Changing a minibinder against a Jannaschia acetyltransferase

The target was a GNAT family acetyltransferase from Jannaschia.

Target sequence: MGVLLTIPNFILRDATPADAPVLARLANMAGEGLPAHLWAGMAEQGQSAFDVGAARAARTEGAFSWCNARVLTWQGAVVGAAIFYDLTEIPTADDIRTTPPLLRPLVELEAEVPGTRYLNVLAVVPQARRRGVAKRLIADIRSPDDLDLTLIVASENLTARTFYAREGFDELARRPMGPGGPSDLKGDWILMRRRSGQRVGMDGPIPSS

Starting binder sequence: SDEEIERLFERLWEAYLENPDDPRFSAFNDALADVPGASREERRAAFRAAFLQMYAFGHSAALEEMLE

In silico complex, binder last:
């Protein structure tokens, strides 16, 4: 009997508005429960935290949006997602000052890496872990300008930090987490970067068009 | 295994058909929101999509409890 190779048939696609509920749950996984904590504070009567998160992911504006998401699917089920966008603006000192203290360390870290492609969410559902989903999603993140990739990870998430180190990310900076978050979310936020291979001056002729 | 996943789906779908209004299936409500004229096959596909998504999130024990 020959060995049957059972390789999952994952399909990579752009997200759609219908993915908004699953993107909210994946964002909460990637954010260590901070998203659901924030959404709970925004919820109106009869609304769950994840109802708020889904509504926000369904918008076409803002960084947290299906418009910025790529998903990996298995038999139609979303098994992982990446939400990423370029950090093109440098927040002013006033922007940082008016940011709620809970979120300020994150905004301050983002302010250190303008001009990078920022990976806001990278998450894999429990049943698809250790099958290369996260690696495939990172490999799909391309930039016409070959930008450095950046992300923020919780200091206590050793599994994710080990994964990012293996993917070539190095720690650039860290800041203590702000007050008022989930009681079990402690430690630092760590900014990490993976440098591109971009060179000044190109190795060969640049097409003039 | 794929066989176990499919067997669980079929049992849940049959249970749903016997009593679609049972509150134990409330987790499927958004996927099964009525569309006028939706065929049984269309409802089955929507139910299956919701089932697979819950399974992917590791909710197999909760799905099995719906059969109790």
């Amino acid at each position: 009997m020959g060995v049957l190779l059972t390789i999952p048939n994952f399909i990579l696609r752009d997200a759609t508005p219908a993915d908004a509920p699953v993107l909210a749950r994946l964002a909460n996984m990637a954010g260590e429960g901070l998203p659901a904590h924030l959404w709970a504070g925004m919820a109106e009567q009869g609304q769950s935290a994840f109802d708020v998160g889904a509504a926000r992911a369904a918008r076409t504006e803002g960084a947290f949006s299906w418009c910025n998401a790529r998903v990996l699917t298995w038999q139609g089920a979303v098994v992982g997602a990446a939400i990423f966008y370029d950090l093109t603006e440098i927040p002013t000192a006033d922007d940082i000052r008016t940011t709620p203290p809970l979120l300020r360390p994150l905004v301050e870290l983002e302010a250190e890496v303008p001009g990078t492609r920022y990976l806001n969410v990278l998450a894999v559902v429990p049943q698809a872990r250790r099958r290369g989903v996260a690696k495939r999603l990172i490999a799909d993140i391309r930039s016409p300008d070959d930008l450095d990739l950046t992300l923020i990870v919780a200091s206590e998430n050793l599994t994710a930090r080990t994964f990012y180190a293996r993917e070539g990310f190095d720690e650039l900076a860290r800041r203590p987490m702000g007050p008022g978050g989930p009681s079990d979310l402690k430690g630092d936020w760590i900014l990490m970067r993976r440098r591109s291979g971009q060179r000044v001056g190109m190795d060969g002729p640049i097409p003039s068009s | 295994s794929d066989e176990e996943i499919e067997r669980l789906f079929e049992r849940l779908w049959e249970a749903y058909l016997e009593n679609p209004d049972d509150p134990r299936f409330s987790a499927f409500n958004d996927a099964l929101a009525d569309v006028p004229g939706a065929s049984r096959e269309e409802r089955r596909a929507a139910f299956r999509a919701a089932f697979l998504q819950m399974y992917a999130f590791g909710h197999s024990a909760a799905l099995e409890e719906m059969l109790e």

Every structure and outcome described here came from a model's prediction, and none was measured in an experiment.

Carrying A49V, the binder was predicted to interact more strongly with the target than the starting design did. The starting design could not be placed on the target with confidence, whereas this mutant settled with V49, in its third helix, against the target's G76. Glycine has no side chain, so a slightly larger hydrophobic group may have found room to rest on the backbone there. A49V became the baseline.

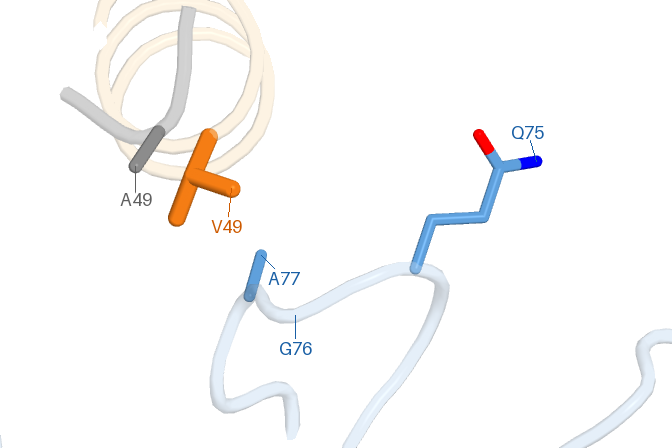
A49V near target residues Q75, G76 and A77, with the old side chain in gray, the new one in orange and the target's residues in blue. The close-ups each come from a single predicted structure, whose polar contacts are dashed; the text counts only contacts that most of the models share.

When D2F was made in this baseline, predicted binding went down. D2, at the start of the first helix, had only grazed the target's L5. A phenylalanine might seem a natural partner for leucine, but the mutant had no reliable placement, and so light an original contact did little to explain why.

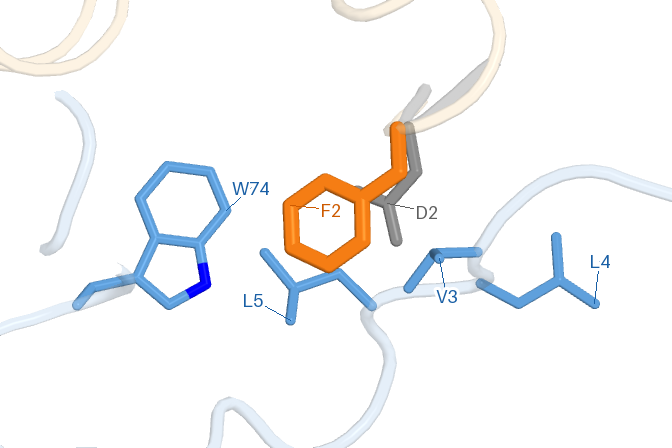
D2F laid onto the baseline's pose, beside target residues V3, L4, L5 and W74.

In the modelled complex, the F57E mutant bound far less favorably than the baseline. F57, at the end of the third helix, had nestled among the target's V22, R25, L26, M29 and V125. With glutamate, no dependable binding arrangement emerged. Putting a charge into this largely hydrophobic patch probably cost more than any attraction to R25 could repay.

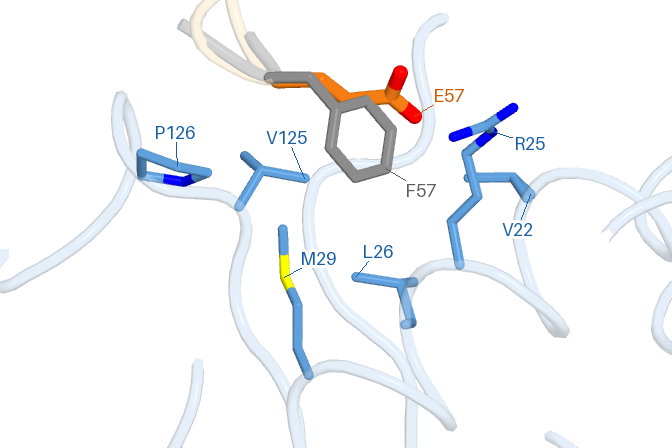
F57E overlaid on the baseline's pose, with target residues V22, R25, L26, M29 and V125.

With A56S in place, computed binding was much weaker than for the baseline. A56, also in the third helix, had rested on the target's V125 and made a backbone-to-backbone hydrogen bond with its Q127. Serine could in principle keep that bond, yet the binder's position became uncertain. Its hydroxyl may have been poorly suited to the nonpolar surface.

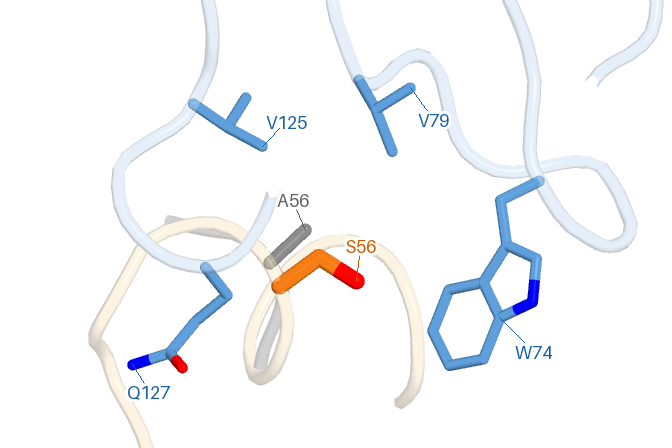
A56S superimposed on the baseline's pose, near target residues W74, V79, V125 and Q127.

The predicted verdict on D2N was that it made little difference. Asparagine lay against the target's V3, where aspartate had brushed its L5. Removing the charge and trading one small contact for another brought no apparent advantage, so the baseline kept D2.

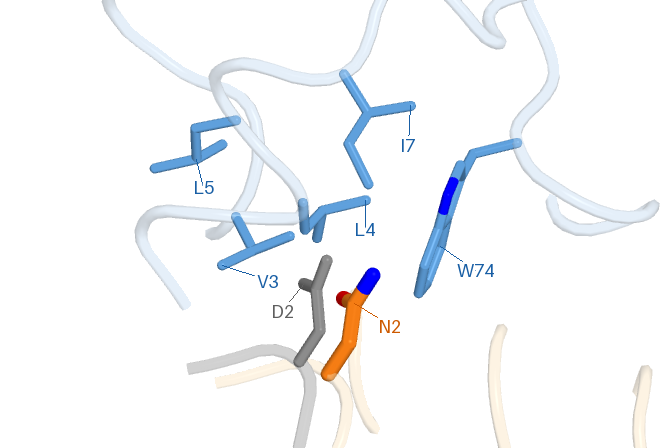
D2N beside target residues V3, L4 and L5.

Carrying F57Y, the binder formed a far weaker predicted interaction than the baseline. Tyrosine adds only a hydroxyl to the ring that had sat among the target's V22, L26, M29 and their neighbors, but the mutant no longer docked convincingly. The site may have had neither space nor a hydrogen-bonding partner for that polar tip.

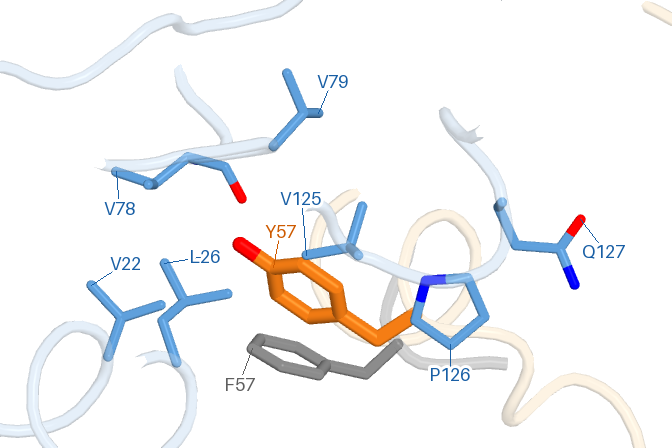
F57Y laid onto the baseline's pose, with target residues including V22, L26 and V125.

Making A56F lowered the expected binding. Alanine had fitted against the target's V125, while the phenylalanine mutant had no well-defined position on the target. Both side chains are hydrophobic, so the size or rigid shape of the ring was a likelier problem than its chemistry.

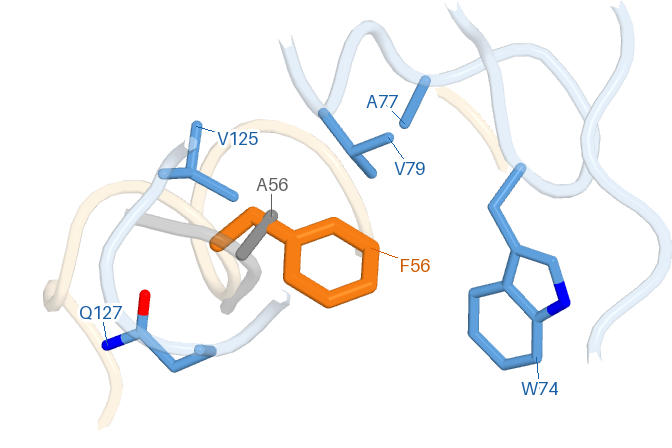
A56F among target residues W74, A77, V79, V125 and Q127.

Modelled with the target, the G58Q mutant bound less favorably than the baseline. G58, in the loop between the third and fourth helices, had made only glancing contact with the target's Q127, yet replacing it left the docking uncertain. Glycine allows backbone angles that other residues resist, and the turn may have depended on that freedom.

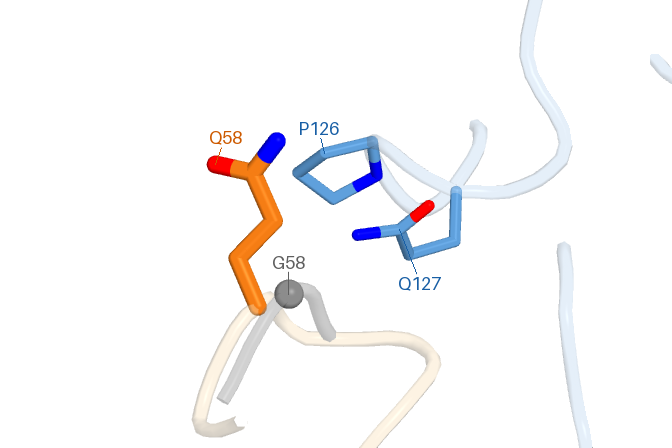
G58Q next to target residues P126 and Q127.

With L52F in place, predicted binding fell far below that of the baseline. L52, in the third helix, had leaned on the target's W74 and Q75. No trustworthy complex appeared with phenylalanine, perhaps because a broad, flat ring could not fit where leucine had. Having a target tryptophan nearby did not guarantee useful aromatic stacking.

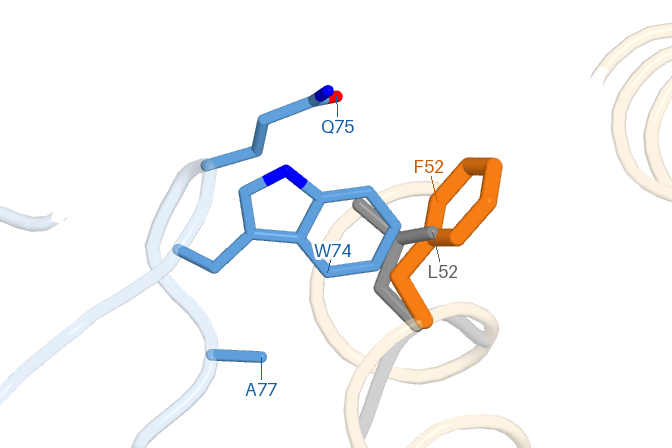
L52F overlaid on the baseline's pose, beside target residues W74, Q75 and A77.

E3Y was judged inconsequential for predicted binding. Neither glutamate nor tyrosine at this first-helix position kept up any contact with the target, which was probably why such a large change in chemistry passed unnoticed. It was not retained.

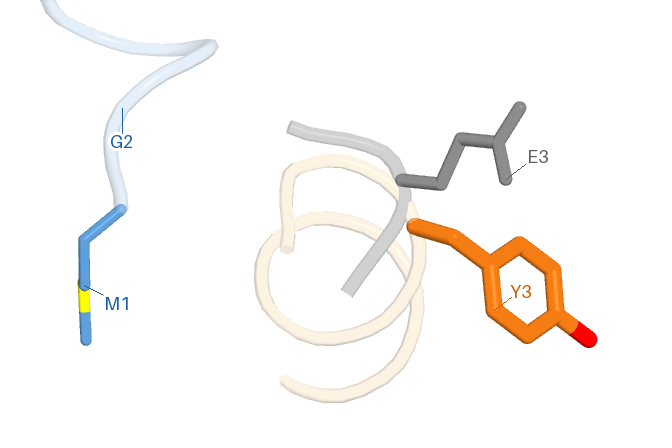
E3Y shown with target residues M1 and G2.

Carrying F57M, the binder had a much weaker computed interaction than the baseline. Methionine kept the position hydrophobic, but the phenylalanine's fit against the target helix bearing V22, R25, L26 and M29 gave way to an uncertain placement. Taken with the glutamate and tyrosine mutants, this suggested that the site favored a ring's shape as well as a fully nonpolar side chain.

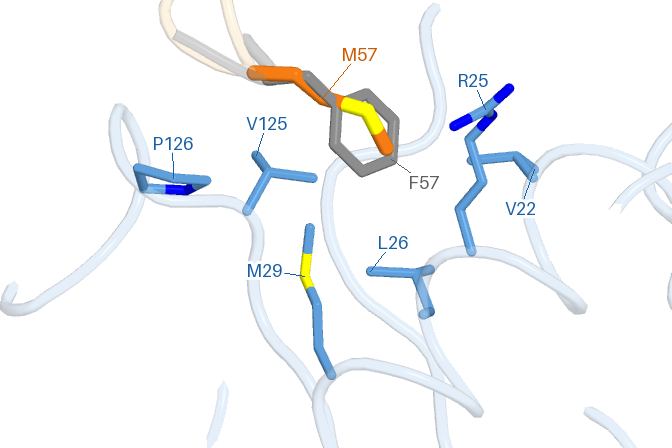
F57M among target residues V22, R25, L26, M29 and V125.

When L52I was introduced, predicted binding dropped sharply. Isoleucine has the same atoms as leucine but branches closer to the backbone, and the mutant showed no reliable counterpart to leucine's contacts with the target's W74 and Q75. As with L52F, shape seemed to matter more than hydrophobicity alone.

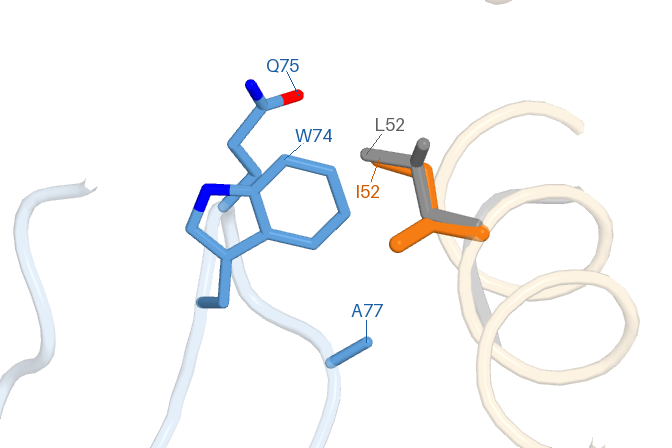
L52I beside target residues W74, Q75 and A77.

In the modelled complex, the A56L mutant bound more favorably than the baseline. Leucine kept the contact with the target's V125 and the backbone hydrogen bond to Q127, and also reached the target's W74 and V79. Nearby, the binder's Q53 gained a contact with the target's V78. Leucine plausibly filled hydrophobic space that alanine had left empty, without serine's polarity or phenylalanine's rigid bulk. The baseline became A49V/A56L.

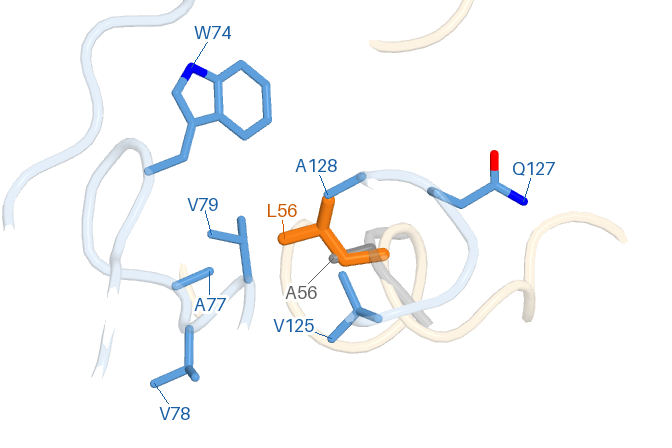
A56L with target residues including W74, V78, V79, V125 and Q127.

With H59E added, predicted binding was far stronger than for that baseline. H59, in the fourth helix, had made no lasting contact with the target, whereas glutamate formed a salt bridge with the target's R25. The binder's F57 already lay against this arginine, so the change probably added a charge pair at the edge of an existing hydrophobic contact. The baseline became A49V/A56L/H59E.

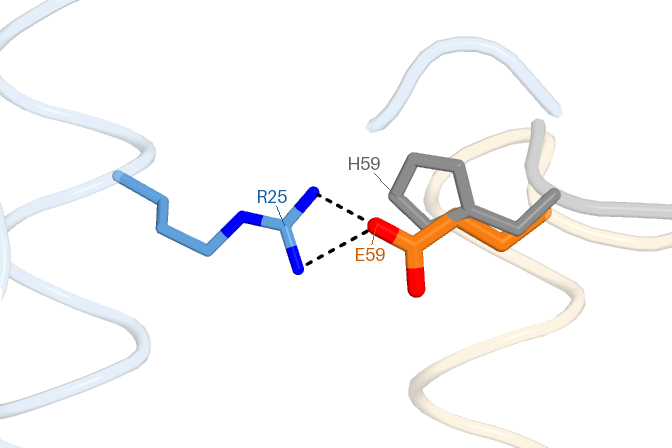
H59E and the target's R25.

For I5L, the computed verdict was neutral. I5, in the first helix, had touched the target's M1, and leucine made no consistent contact in its place. Losing that touch at no evident cost suggested that it had contributed little. The baseline kept isoleucine.

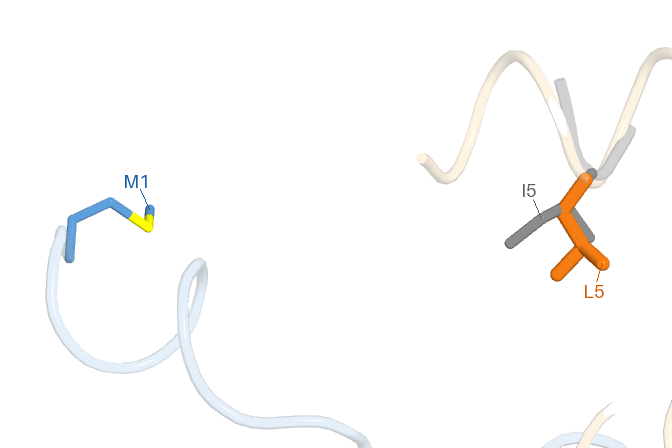
I5L near the target's M1.

Carrying L56V, the binder was predicted to interact more weakly than the baseline. Valine preserved the contacts with the target's V79 and V125 and the backbone bond to Q127, and also met its L4 and W74. However, the binder's Y55 lost its contact with the target's Q127. The shorter, beta-branched side chain may have seated the helix less well, even while touching more residues.

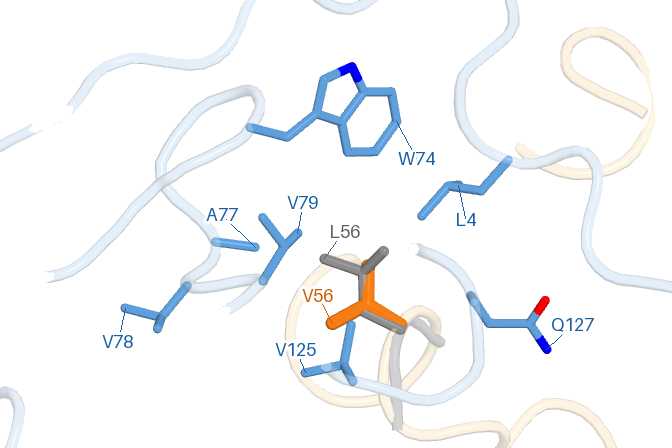
L56V among target residues L4, W74, V79, V125 and Q127.

When D2E was made, predicted binding stayed put. Aspartate lay against the target's L5 in this baseline, while the longer glutamate skimmed its V3, W74 and Q75. The binder's I5 and Y55 also picked up contacts with the target's V3. These rearrangements gave no clear net benefit, and the change was dropped.

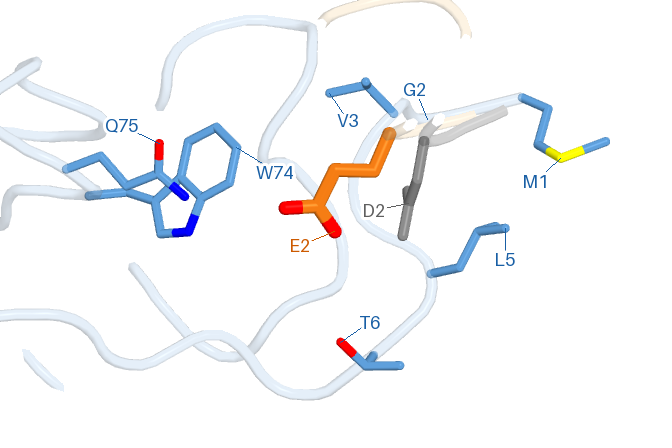
D2E with target residues including V3, L5, W74 and Q75.

Modelled with the target, the R48I mutant bound far less favorably than the baseline. R48, in the third helix, had only brushed the target's M1 and Q75. Isoleucine pressed against the target's W74 and A77, but the binder shifted position and its Q53 lost contact with the target's V22. The new hydrophobic contact may have drawn the binder away from a better overall fit.

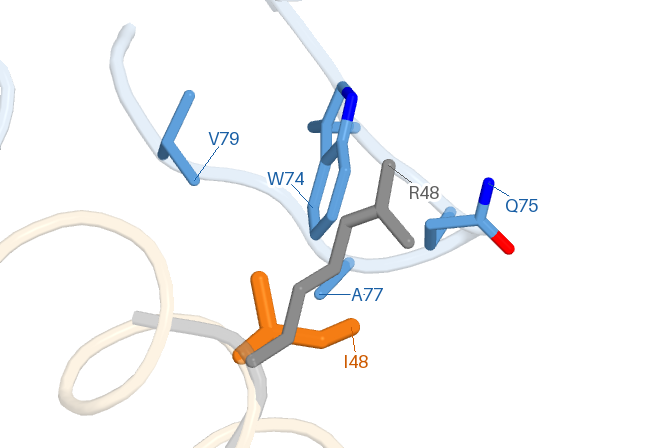
R48I with the previous binder laid onto the new pose, near target residues W74, Q75, A77 and V79.

The best design overall was A49V/A56L/H59E. It had a confidently modelled interface and was predicted to bind far better than the starting design.

Final binder sequence: SDEEIERLFERLWEAYLENPDDPRFSAFNDALADVPGASREERRAAFRVAFLQMYLFGESAALEEMLE

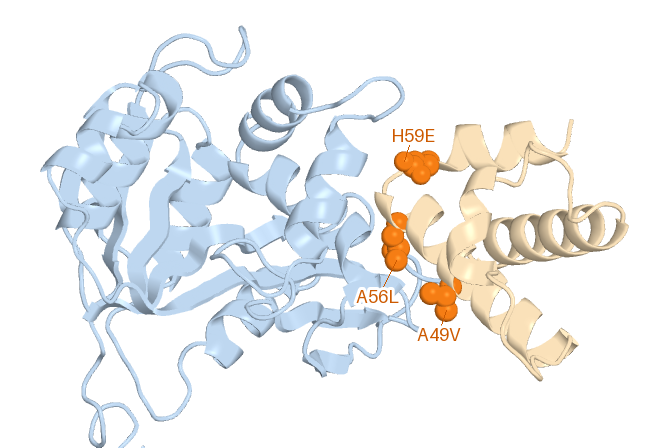
The whole final complex, with the target in pale blue, the binder in pale orange and the side chains that differ from the start as orange spheres.

For this target, the predictions favored an interface carried by closely fitting hydrophobic side chains on the binder's third helix. They preferred phenylalanine at 57 against the target's V22, R25, L26, M29 and V125, leucine at 52 against its M1, W74 and Q75, and leucine at 56 against its V79 and V125. Valine at 49 suited the target's small G76 and A77. Beside this core, they strongly favored glutamate at 59, paired with the target's R25. Hydrogen bonds to the target's backbone completed the modelled interface, from the binder's Q53 to V78, L56 to Q127 and E6 to M1, though their contributions were not tested separately.

The predictions disfavored polar replacements at binder positions 56 and 57, methionine at 57, phenylalanine or the beta-branched residues tried at 52 and 56, isoleucine at 48, and glutamine in place of the loop glycine at 58. Positions 2, 3 and 5 in the first helix were mostly tolerant, apart from phenylalanine at 2, but offered no predicted gain. The favored binder matched the shape of the target's hydrophobic surface and placed a complementary charge at its edge.